# A minibinder against an Amycolatopsis tetratricopeptide repeat protein

We start with a 92-residue minibinder that lays two helices, and the loop between them, across a largely helical surface. Its target is a tetratricopeptide repeat-containing protein from Amycolatopsis, or possibly one domain of it.

Here is the target: MEYRGLLTEATGRLSERHPNVLDLRFGLALALAKAGQVTEALSTWTLLLGDSVEVRGERHGETRKIREQLEYWGTRE

And here is the starting design: MSEEDKKIIKEIREILLEIVLSEKPIPEDYREPFNILERVLVKAEDLGENEEVRKEIKENLKDSRKMAKLLLESLKKGEKAPEEVKEIVKKI

Folding the sequences together gives this model.
Amino acid sequence: MEYRGLLTEATGRLSERHPNVLDLRFGLALALAKAGQVTEALSTWTLLLGDSVEVRGERHGETRKIREQLEYWGTRE
Amino acid sequence: MSEEDKKIIKEIREILLEIVLSEKPIPEDYREPFNILERVLVKAEDLGENEEVRKEIKENLKDSRKMAKLLLESLKKGEKAPEEVKEIVKKI
Repeated sequence: MEYRGLLTEATGRLSERHPNVLDLRFGLALALAKAGQVTEALSTWTLLLGDSVEVRGERHGETRKIREQLEYWGTRE
Repeated sequence: MSEEDKKIIKEIREILLEIVLSEKPIPEDYREPFNILERVLVKAEDLGENEEVRKEIKENLKDSRKMAKLLLESLKKGEKAPEEVKEIVKKI
């Protein structure tokens, strides 16, 4: 509720692809993973990766961080 | 959860929203404290059902609010996260 409400409002006022919203989406996925909701975290990072590549490029540091999280958490099934 | 605890959580949410809506780049040294605050909000969504999570969050709410306020203030000034934020991160 509180975090998802934050993300919903930021997305509505800026956009899903705004750099600050991309950072928020990354943080949500990491928080979900650390709370044990790994499947949802992986889904979130997968969608975020596509947008980050388009907005920032494949070689951008933040895009690389998303790939690293997908590898790390994706092997913890 | 007390009404005061709920108010603090709402304050943290509003501060994080203001930081995001500022459209300023978020400095690298803000990432860890920001992520900690995000975890508070995620765990707050679980609070209605889990006493252990509620107790853990309650113990750090005032420090978390203080950290959020410090981050917003320094962001408005275009400054790095103040030393007190680093101290709170170590404490939490």

On the binder's first helix, L16, L17, V20 and L21 cover a strip that includes target L6, A10, L14 and L24. The loop meets target H18 and N20. The second helix runs from target D23 and E62, past G27, toward Y3 and K34.

Every structure and effect we discuss comes from computation, not experiment. We compare each mutant with the working design, meaning the best one so far.

## The charged borders

Introduced into the binder, R13K/N35E gives a predicted affinity that is severely compromised. Beforehand, binder R13 forms salt bridges with target E2 and E9, and binder N35 rests against target L30. The mutant cannot be placed reliably, so we have no new contacts to read, and this pair alone cannot tell us which substitution is responsible.

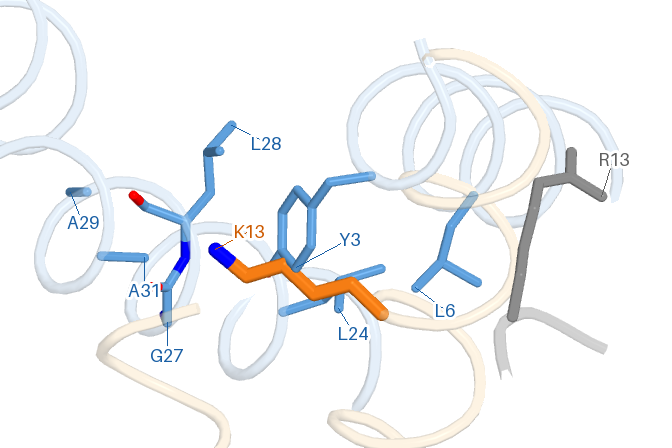
R13K is overlaid on the earlier pose, with the old side chain gray, the new one orange, and target residues including Y3, L6 and L24 blue. Only one of the repeated predictions is pictured each time, with dashes for its possible hydrogen bonds; the text counts only contacts that most of the models share.

There is reason to expect that R39E makes binding stronger. The arginine, on the second helix, holds a positive charge beside target K34. Glutamate forms a salt bridge with that lysine and also touches target A31, so relief of repulsion is a plausible explanation. We carry R39E forward.

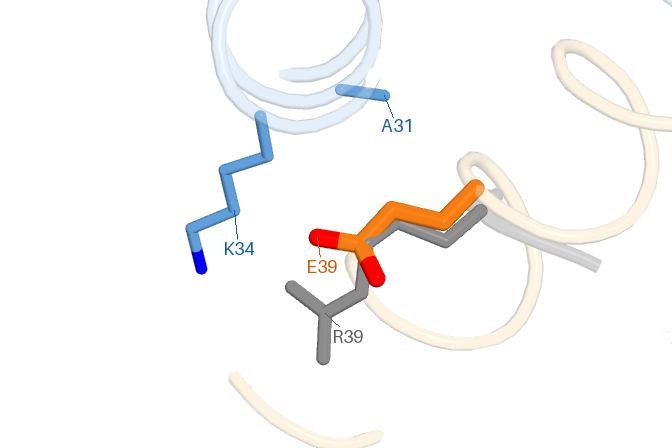
R39E is shown with target A31 and K34.

The E39Q/D46N mutant is predicted to bind about equally well. Binder Q39 keeps the contact with target A31 but loses the bridge to K34, while binder position 46 trades a salt bridge with target R4 for a hydrogen bond to Q37. Perhaps removing the arginine at 39 matters more than supplying an acid. We keep neither substitution.

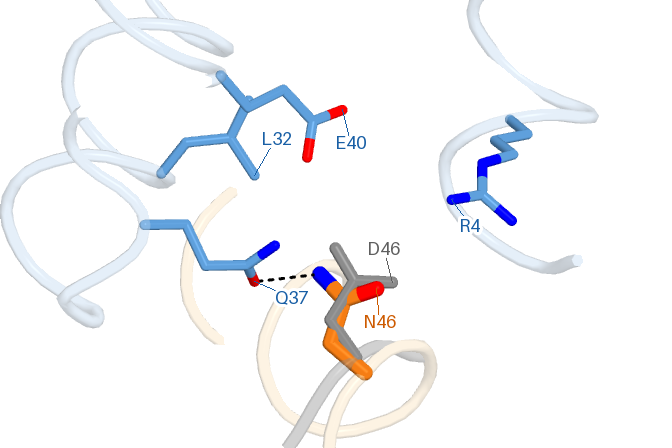
D46N is shown with target R4, L32, Q37 and E40.

R31N is worth a look, because it sharply impairs modelled binding. Binder R31 bridges two target acids, D23 and E62, and with asparagine there, no dependable pose emerges. A short, neutral side chain presumably lacks the reach and charge to engage this patch. Arginine stays.

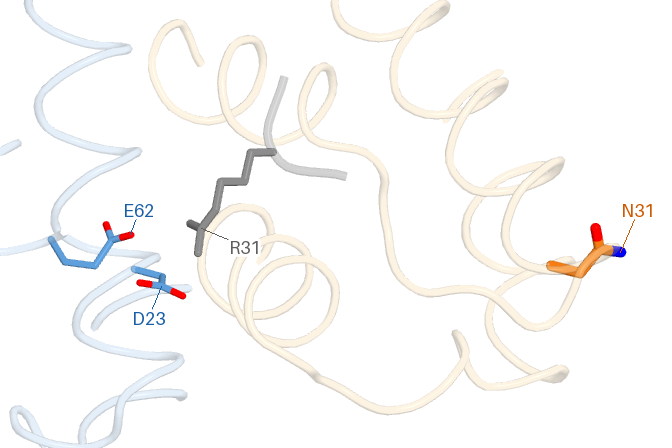
R31N is overlaid on the earlier pose beside target D23 and E62.

## The central surface and the connecting loop

N35L improves predicted binding. In the working design, the asparagine makes a hydrogen bond to the backbone of target G27; leucine instead lies against G27 and L30. That nonpolar contact may help in this setting, though it need not mean the position requires leucine. N35L joins the working design.

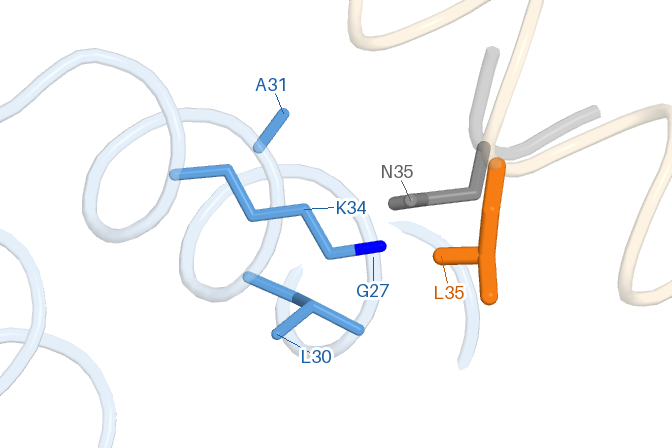
N35L is shown with target G27, L30, A31 and K34.

Introduced into the loop, K24R gives a much poorer computed affinity. Either residue uses its backbone to hydrogen-bond with target N20. Elsewhere, binder E23 lets go of target H18 and binder E39 leaves target A31, while binder R13 gains contacts with target E2 and G5. These shifts don't clearly explain so large a drop. We retain lysine.

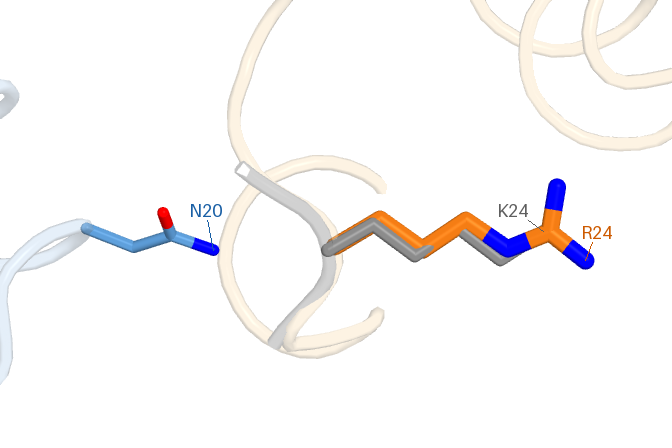
K24R is shown beside target N20.

We can expect E38L to make binding stronger. The glutamate, midway along the second helix, sits against target G27 and L28 with no charged partner. Leucine keeps those contacts and adds target L24, and binder L35 now reaches target A31. This patch likely suits a hydrophobic side chain because burying an unpaired charge is costly. We carry E38L forward.

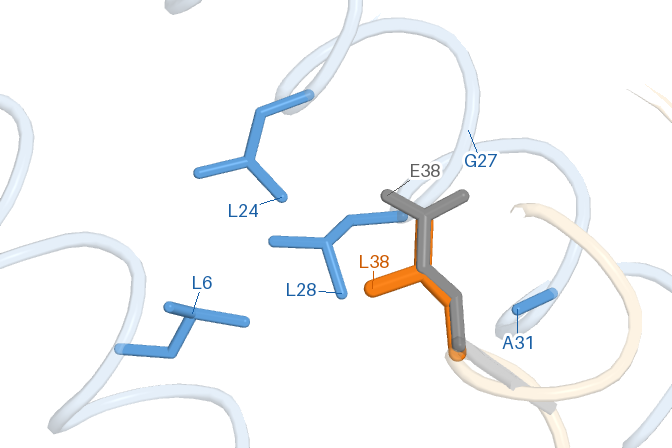
E38L is shown among target L6, L24, G27, L28 and A31.

The K24G mutant binds about equally well in the prediction. The backbone hydrogen bond to target N20 survives without a side chain. Binder E23 loses target L14 and H18, which suggests that losing H18 does not by itself account for the K24R result. The working design is unchanged.

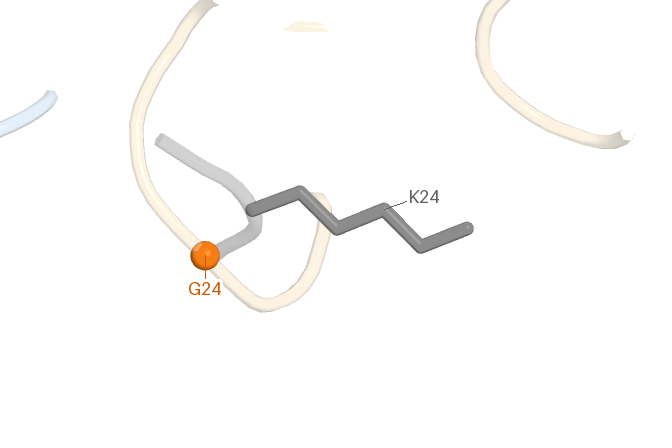
K24G is shown with no target residue close enough to draw.

## Along the two helices

R31K deserves a look, because it leaves predicted binding about where it is. Lysine keeps the salt bridge to target E62 and gives up the one to D23. Set beside the asparagine result, this suggests that a long, positive side chain matters more than having both bridges. We stay with R31.

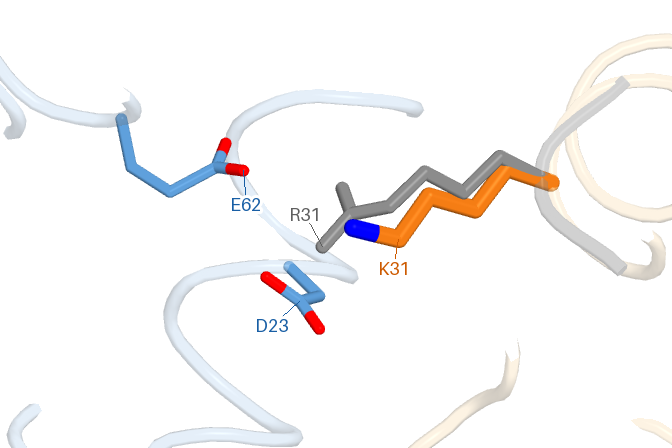
R31K is shown with target D23 and E62.

V42E weakens modelled binding. Valine nestles among target Y3, A31 and L32. Glutamate loses L32, and binder L35 and L38 also shed contacts, despite some gains around binder I26 and R31. A charge seems poorly suited to this largely nonpolar site, so valine remains.

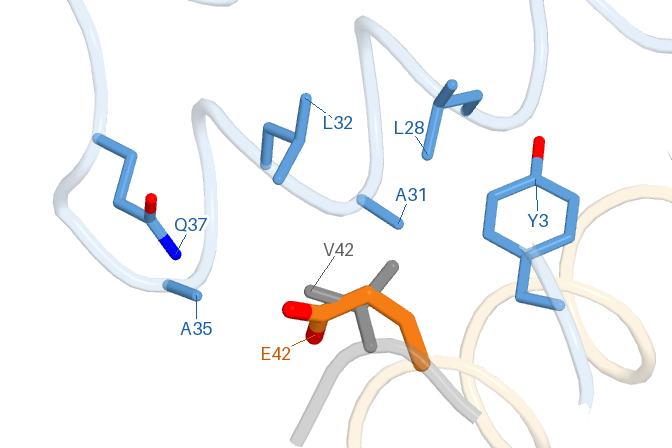
V42E is shown with target residues including Y3, L28, A31 and L32.

Introduced into the first helix, R13Q gives a predicted affinity that is conserved. Glutamine still lies against target E2, with a hydrogen bond to its backbone replacing the salt bridge. A positive charge therefore looks dispensable here, but with no clear gain we keep arginine.

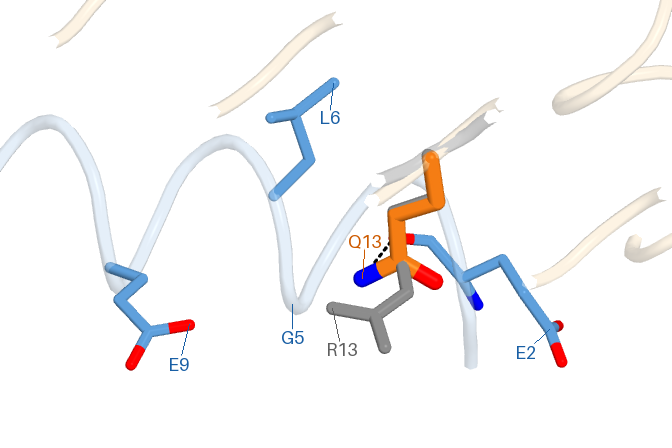
R13Q is shown with target E2, G5, L6 and E9.

There is reason to expect that L35Q makes binding neither stronger nor weaker. Leucine at this stage touches target G27, L30, A31 and K34. Glutamine keeps the first two and adds a hydrogen bond to the G27 backbone, which may offset the lost packing. We don't adopt it.

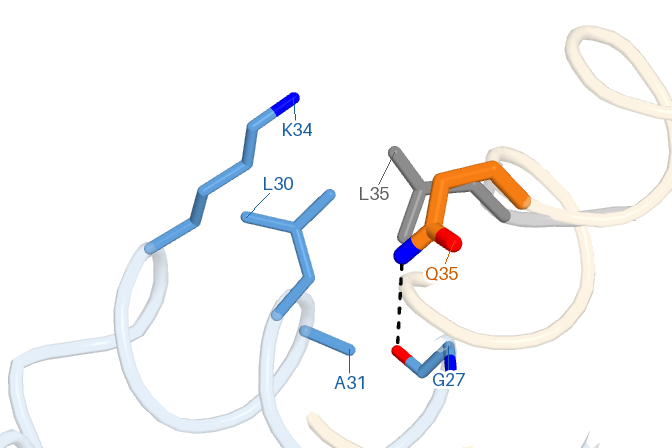
L35Q is shown with target G27, L30, A31 and K34.

The L21I mutant is computed to bind about as well as the working design. At the end of the first helix, both side chains lean on the target's R13 and L14, so the site apparently accepts either branching pattern. Leucine stays.

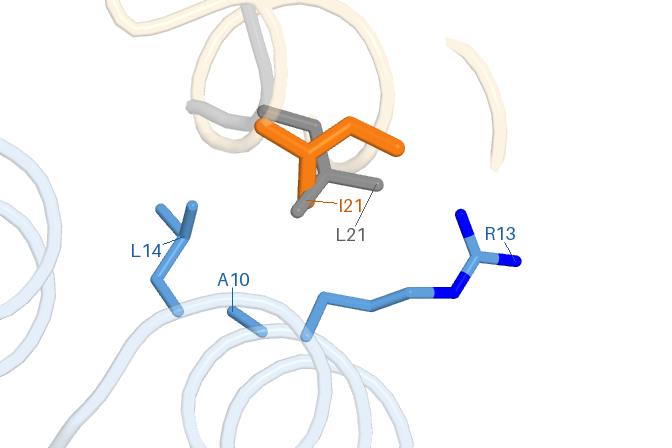
L21I is shown with target A10, R13 and L14.

F34Y/L35S is worth a look, because it hardly moves predicted binding. Binder F34 rests on target L24, whereas tyrosine only grazes D23 and L24. Serine likewise just brushes target L30 and K34, and binder I26 loses target N20. The thinner contacts don't explain the steady outcome, and we take neither substitution forward.

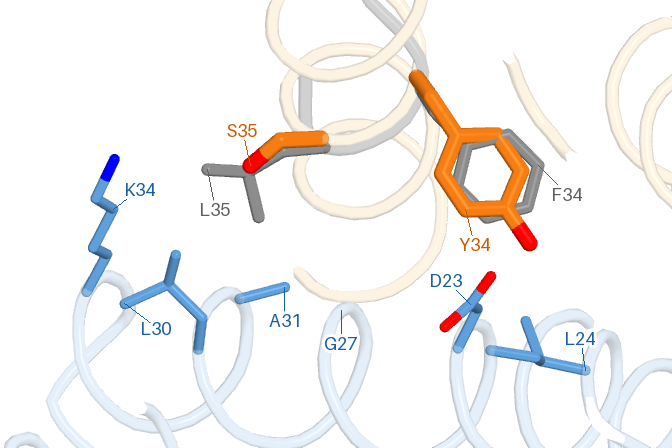
F34Y/L35S is shown with target D23, L24, G27, L30, A31 and K34.

L35N/D46V improves computed binding. Binder position 35 returns to asparagine and only skims target F26, G27 and L30. Binder D46 has no consistent partner at this stage, while valine settles against target A35 and Q37. Several other contacts shift too. The new packing may outweigh what leucine provided, but no mutant tests D46V alone, so the credit belongs to the pair. We carry both forward.

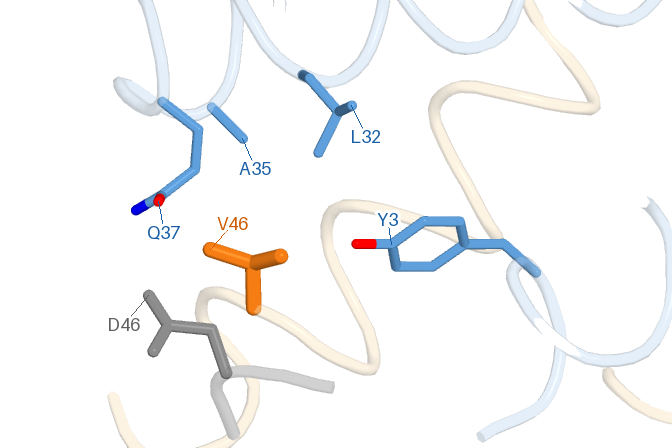
D46V is shown with target Y3, L32, A35 and Q37.

Introduced on its own, R13K gives a predicted affinity that is essentially unchanged. Lysine keeps the salt bridge to target E2 and the contact with L6, but loses the E9 bridge and the hydrogen bond to the E2 backbone. This points toward N35E, or the combination, as the trouble in R13K/N35E, although the surrounding design now differs. We keep arginine.

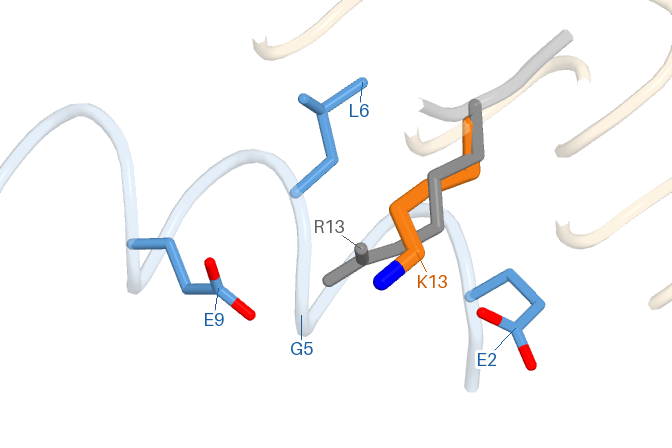
R13K is shown with target E2, G5, L6 and E9.

## The whole interface

The best design overall is the one that emerges from L35N/D46V. It differs from the start by E38L/R39E/D46V and is predicted to bind far better, with a confidently modelled interface.

Here is its sequence: MSEEDKKIIKEIREILLEIVLSEKPIPEDYREPFNILLEVLVKAEVLGENEEVRKEIKENLKDSRKMAKLLLESLKKGEKAPEEVKEIVKKI

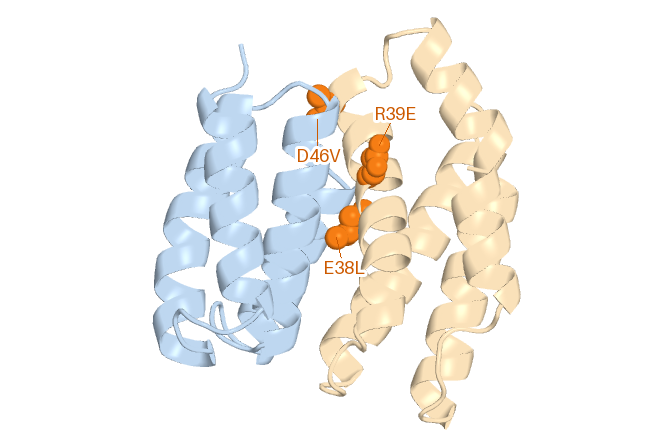
The whole complex shows the target in pale blue and the binder in pale orange, with the E38L/R39E/D46V side chains as orange spheres.

So what does this target want? The predictions favor a hydrophobic center, with binder L38 and V42 covering target Y3, L24, G27, L28, A31 and L32. Glutamate fares worse at either position. The first helix supplies more nonpolar contact through L16, L17, V20 and L21; only the last is varied here, and it also accepts isoleucine. Farther along the second helix, valine at 46 is favored when paired with asparagine at 35.

Around that center, the predictions favor arginine or lysine at binder position 31, facing the target's acidic patch, and glutamate over arginine at 39, facing target K34. Binder position 13 accepts arginine, lysine or glutamine, and 35 accommodates several uncharged side chains, though glutamate there is suspect. The loop holds target N20 through the backbone of position 24, where lysine or glycine serves. The single substitutions that the predictions most strongly discourage are arginine at that loop position and asparagine at 31.